# Side-chain swaps in an antibody Fv against an ArsR-type protein

The target was an HTH arsR-type domain-containing protein from Eubacteriales, and the binder was an antibody Fv of 225 residues.

Target sequence: MLEAETTDSLSKLFKVLGDPTRIKILWALNVHDLCVLDICEVLGMTKSAVSHQLGTLKEAKLVKARREGKEVYYSLDDEHVKEIFETGIVHVSHRCKADF

Starting design: VH: QITLKESGPTLVKPTQTLTLTCTFSGFSLDTSGRGLSWIRQPPGKALEWLASILRGDFKLYNPSLKSRLTVTKDTSKNQVVLTMTNMDPVDTATYYCARVELGSFAYWGQGTLVTVSS VL: DIQMTQSPSSLSTSVGDRVTITCRASQDIDDGLAWYQQKPGKAPKLLIYDATSLQSGVASRFSGSGSGTDFTFTISSLQPEDVATYFCQQHSKGLRTFGQGTKLEIK

Binder residues carry the prefix H: (heavy chain) or L: (light chain), and unprefixed residues belong to the target. Numbering runs sequentially along each chain.

The site spanned helices, loops and strands. It included nonpolar residues (W27, A28, V31, L34, V42), acidic ones (D33, D38, E41) and a stretch from G44 to K47. All structures and outcomes were computed, and none came from a binding measurement.

Each variant was compared with the baseline, the best design up to that point.

## H:R55→E and H:G56→H

In CDR-H2, H:R55 lay against H32, L34, D38 and Y73, formed a salt bridge and a hydrogen bond with D33, and sat near the like-charged R66. H:G56 grazed V31 and H32. With both swaps, predicted engagement with the target fell sharply, and the baseline was kept.

The variant could not be placed reliably. A carboxylate near D33 and D38, or added bulk at the glycine, may have been responsible.

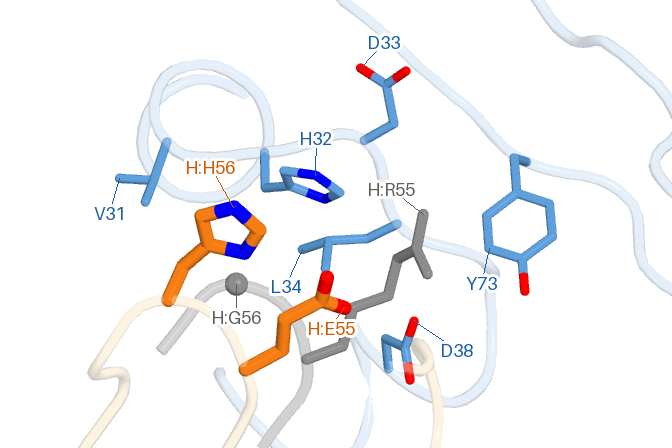
H:R55→E and H:G56→H, with old side chains in gray, new ones in orange, and target residues including H32, D33 and D38 in blue. Only one of the repeated predictions is pictured each time, with dashes for its possible hydrogen bonds; the text goes by what most predictions agree on, which may be fewer bonds.

## H:L60→T

H:L60, in CDR-H2, rested on V42. The swap left computed affinity essentially unaltered and was not adopted.

Threonine packed against E41 and hydrogen-bonded to it. H:S52 also gained a bond to E41 while the H:G103 backbone lost one, so gains and losses may have cancelled.

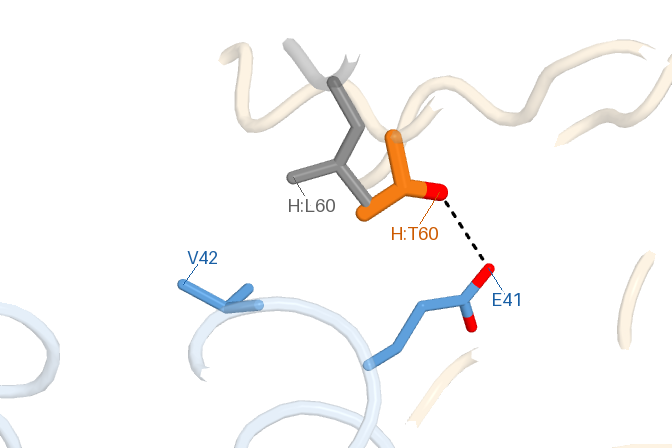
H:L60→T beside target residues E41 and V42.

## H:R55→H

This swap changed only the arginine that paired with D33 and lay against H32 and Y73. The variant was predicted to be a worse binder and was set aside.

No dependable binding geometry emerged. The rigid, mostly neutral ring may have given up the arginine's contacts without a compensating fit.

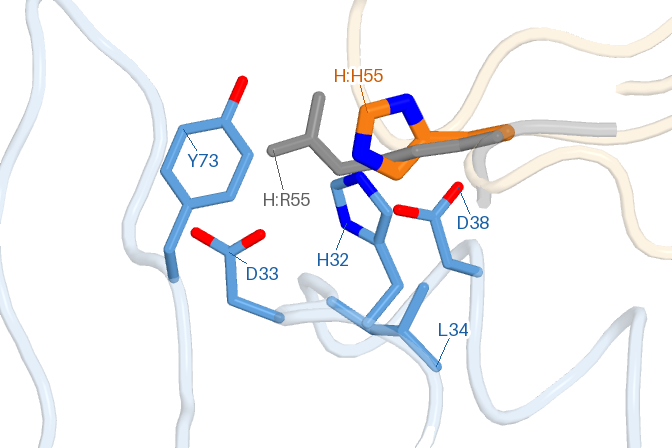
H:R55→H with target residues H32, D33, L34, D38 and Y73.

## H:R55→L and H:F58→M

The same arginine was replaced together with H:F58, whose ring in CDR-H2 covered W27, A28, V31, L34 and V42. The pair was a large loss for modelled binding and was dropped.

The new contacts could not be assigned. Flexible methionine may have covered the nonpolar patch less well than a flat ring, although that swap was not isolated.

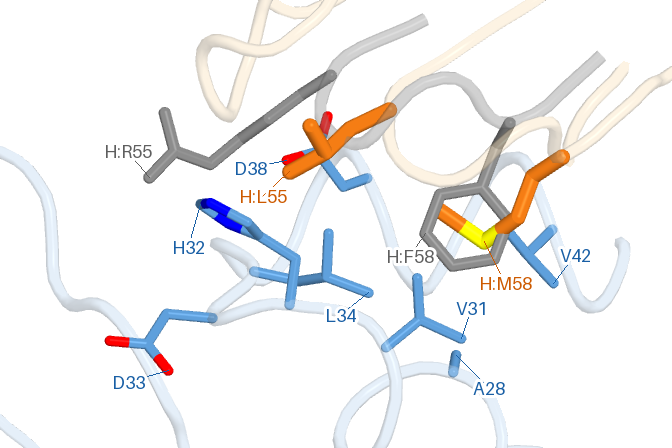
H:R55→L and H:F58→M near target residues including V31, D33, L34 and V42.

## L:D31→G and L:K93→F

L:D31, in CDR-L1, had no persistent contact, while L:K93, in CDR-L3, shared a backbone hydrogen bond with G44. The binding prediction was for little change, and the baseline stood.

Glycine made no stable contact, phenylalanine only brushed G44, and H:S32 gained a bond to Y73. The ring apparently found little surface to bury.

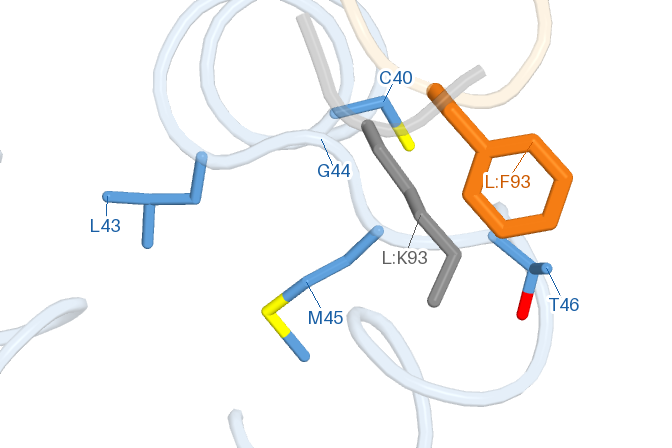
L:K93→F with target residues C40, L43, G44, M45 and T46.

## L:D31→P and L:S92→T

This variant replaced the unengaged L:D31 and CDR-L3's L:S92, which lightly touched G44. It was predicted to bind about as strongly as the baseline and was not retained.

Proline grazed K47, and threonine had no lasting contact. Both positions probably contributed little in this arrangement.

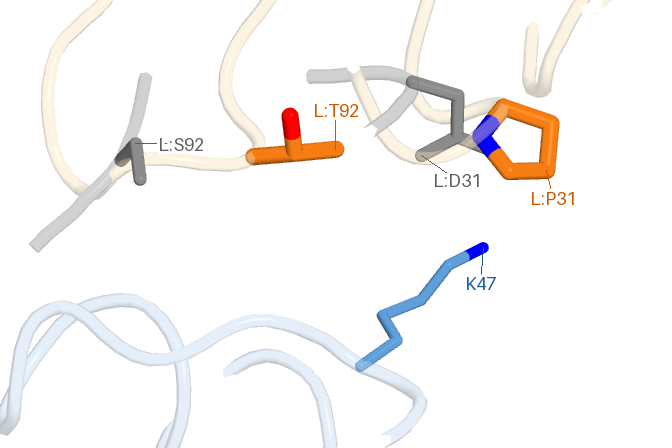
L:D31→P and L:S92→T with target residue K47.

## H:R55→S and H:F58→L

Smaller side chains replaced the arginine at D33 and the phenylalanine on the nonpolar patch. Predicted engagement faded greatly, and both swaps were discarded.

The binder's placement was uncertain. Both variants lacking H:F58 had fared very poorly, which suggested a role for the ring, but both also altered H:R55.

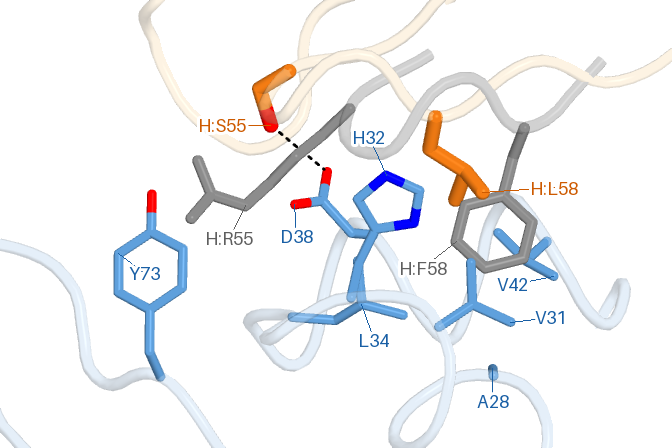
H:R55→S and H:F58→L among target residues including V31, H32, L34 and V42.

## H:R55→V

A short, branched side chain replaced the arginine that reached D33, D38 and Y73 and approached R66. The swap greatly increased computed affinity, and this variant became the baseline.

Valine packed only against H32, and the binder shifted. H:S32 now met L34 and hydrogen-bonded to D38 and the C35 backbone, while H:L54 and H:G103 lost contacts with E41. The D33 salt bridge was therefore dispensable. Valine's compact shape plausibly let CDR-H1 settle against the target. Relief of repulsion from R66 seemed insufficient alone, since histidine would also have removed most of the charge.

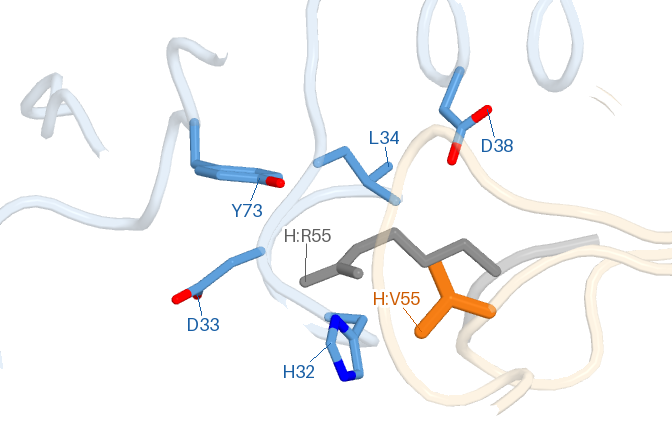
H:R55→V with target residues H32, D33, L34, D38 and Y73.

## H:S32→N and L:H91→F

H:S32, in CDR-H1, touched L34 and Y73 and bonded to C35 and D38. L:H91, in CDR-L3, leaned on L37. The prediction was for a poorer binder, so the baseline remained.

Asparagine packed against Y73 and bonded to it through the backbone, but lacked the serine's two hydrogen bonds. Phenylalanine lost L37. Either loss could have explained the decline.

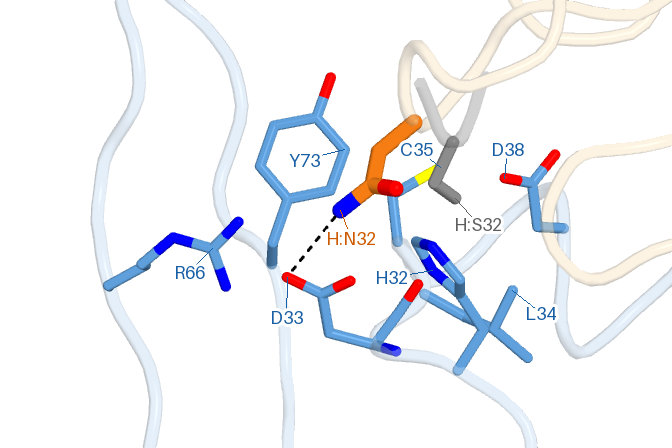
H:S32→N amid target residues including L34, C35, D38 and Y73.

## H:L60→T and L:H91→L

In this baseline, H:L60 rested on E41 and L:H91 on L37. The pair was a gain for predicted binding, and both swaps were carried forward.

H:T60 and H:S52 hydrogen-bonded to E41, and H:L54 regained contact with it. L:L91 had no steady partner. Hydroxyl groups plausibly suited the carboxylate, but H:L60→T alone had been neutral earlier, so the gain may have depended on the shifted binder or on L:H91→L.

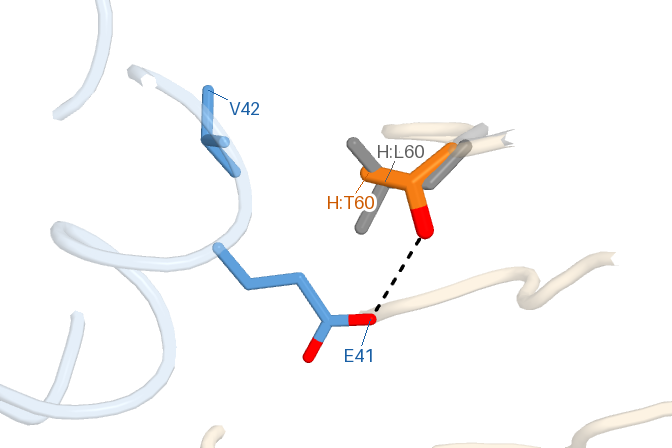
H:L60→T next to target residues E41 and V42.

## L:G94→E

L:G94, in CDR-L3, made glancing contact with C40 and E41. The computed verdict on binding was a loss, and glycine was kept.

Glutamate packed against E41 and G44. Placing one acid beside another probably cost more than the added contact returned.

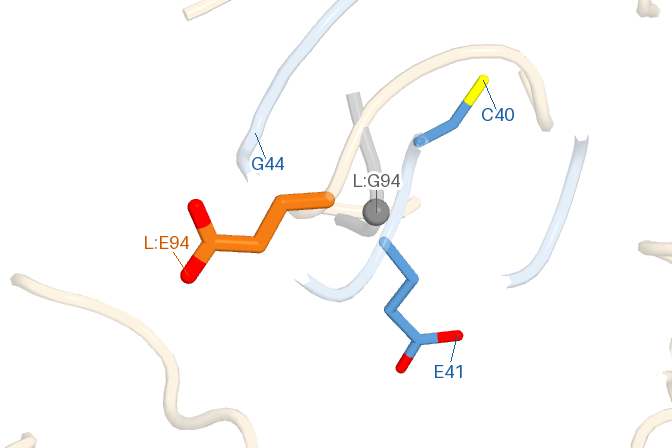
L:G94→E with target residues C40, E41 and G44.

## H:G35→S and L:G32→D

This variant replaced glycines in CDR-H1 and CDR-L1, neither in sustained contact with the target. It was predicted to be the stronger binder and became the baseline.

L:D32 formed a salt bridge with K47, while H:S35 just reached E41. Elsewhere, the H:D30 backbone bonded to H32, H:L54 met D38, and H:L102 met K70. The charge pair was a plausible contributor, although neither swap was tested alone.

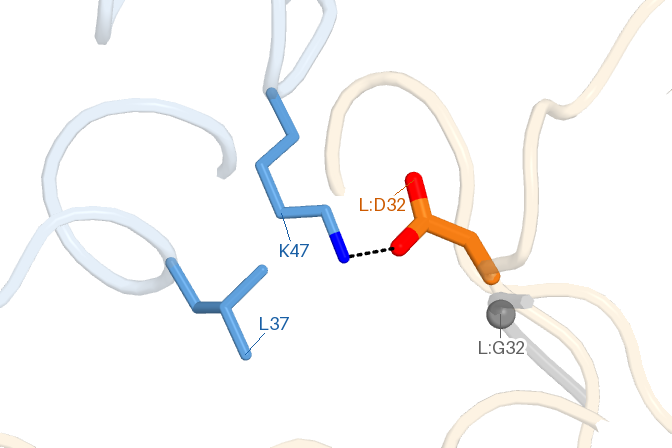
L:G32→D with target residues L37 and K47.

## H:S32→R and H:L54→E

H:S32 was bonded to C35 and D38, and H:L54, in CDR-H2, lay across D38 and E41. Modelled engagement dropped steeply, and the variant was rejected.

Arginine formed salt bridges with D33 and E68 but lost the serine's hydrogen bonds, and glutamate sat close to the acidic D38 and E41. Repulsion and lost bonds probably outweighed the new charge pairs.

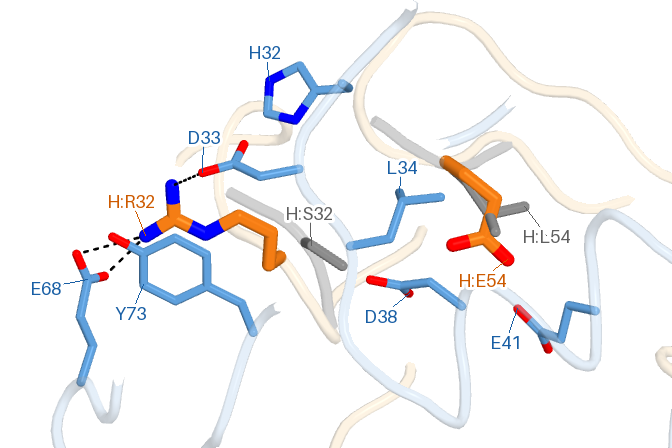
H:S32→R and H:L54→E with target residues including D33, D38, E41 and E68.

## L:D31→N

By this stage, L:D31 formed a salt bridge with K47. Swapping it for the amide made little difference to expected affinity, and aspartate stayed.

Asparagine hydrogen-bonded to K47. With L:D32 adjacent, a second negative charge was apparently unnecessary.

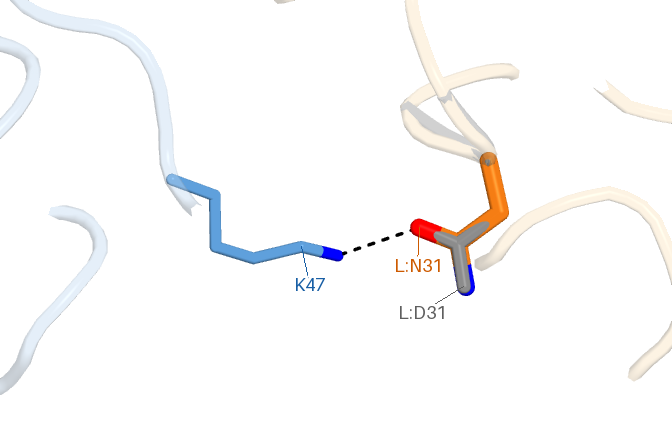
L:D31→N beside target residue K47.

## H:V55→Q and H:G103→L

H:V55 sat against H32, and H:G103, in CDR-H3, skimmed L37. The variant was predicted to be a much worse binder and was not kept.

Glutamine hydrogen-bonded to H32 and the D33 backbone, and leucine contacted L37, C40 and K47. However, the binder moved, and despite other new contacts it lost those of H:D30 with H32, H:S32 with L34 and H:S52 with E41. Added bulk at either position may have displaced it.

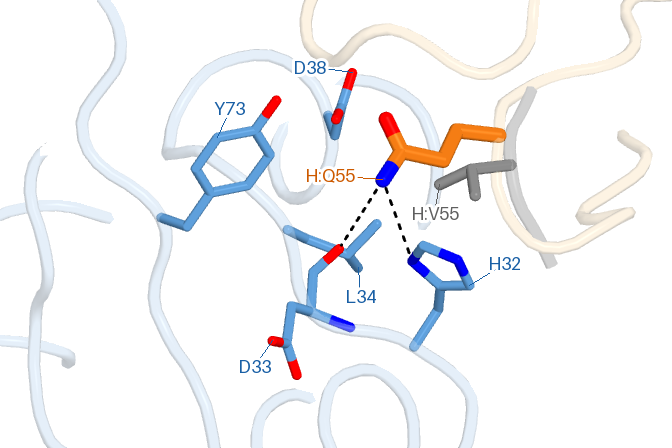
H:V55→Q with target residues H32, D33, L34, D38 and Y73.

## H:L54→F and L:K93→A

H:L54 covered D38 and E41, while L:K93 ran along G44, M45 and T46. The pair was roughly neutral for predicted binding, leaving the baseline unchanged.

Phenylalanine additionally reached V42, and alanine kept only faint contacts. L:D32 and L:L91 gained packing, but H:S52 and H:T60 lost their bonds to E41. These changes may have offset one another.

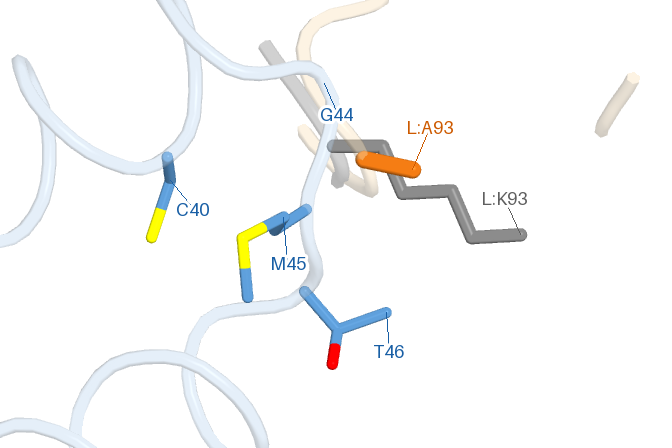
L:K93→A with target residues C40, G44, M45 and T46.

## The resulting design and the target's preferences

The best design carried H:G35→S, H:R55→V, H:L60→T, L:G32→D and L:H91→L. It was predicted to bind far better than the start, and its interface was modelled with confidence.

Final design: VH: QITLKESGPTLVKPTQTLTLTCTFSGFSLDTSGRSLSWIRQPPGKALEWLASILVGDFKTYNPSLKSRLTVTKDTSKNQVVLTMTNMDPVDTATYYCARVELGSFAYWGQGTLVTVSS VL: DIQMTQSPSSLSTSVGDRVTITCRASQDIDDDLAWYQQKPGKAPKLLIYDATSLQSGVASRFSGSGSGTDFTFTISSLQPEDVATYFCQQLSKGLRTFGQGTKLEIK

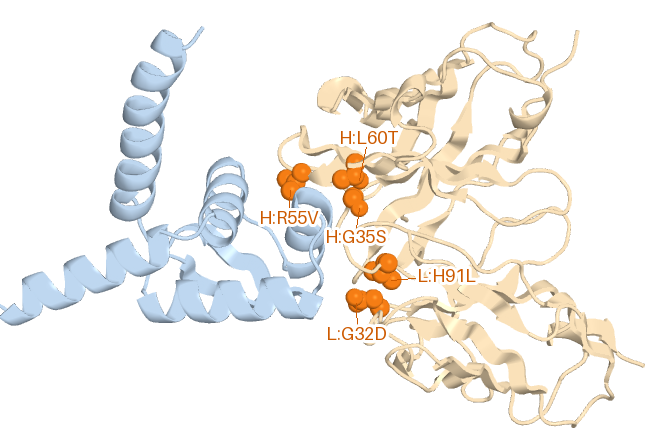
The whole final complex, with the target in pale blue, the binder in pale orange and side chains that differ from the start as orange spheres.

The predictions favored an interface carried mainly by CDR-H1 and CDR-H2. The clearest preference was for compact, branched H:V55 against H32. Evidence from paired swaps also supported a small hydrogen-bonding side chain at H:S32, beside C35 and D38, and an aromatic ring at H:F58 over the nonpolar patch. In the best design, E41 was met by the hydroxyls of H:S52 and H:T60, nonpolar H:L54 and positively charged L:R96. K47 paired with acidic L:D32, while L:D31 tolerated a neutral amide.

The predictions disfavored variants that put acids beside D38 and E41, as at H:L54 and L:G94, or that removed the H:F58 ring. They also disfavored those that enlarged H:S32, H:V55 or H:G103, even when the larger side chains made new contacts.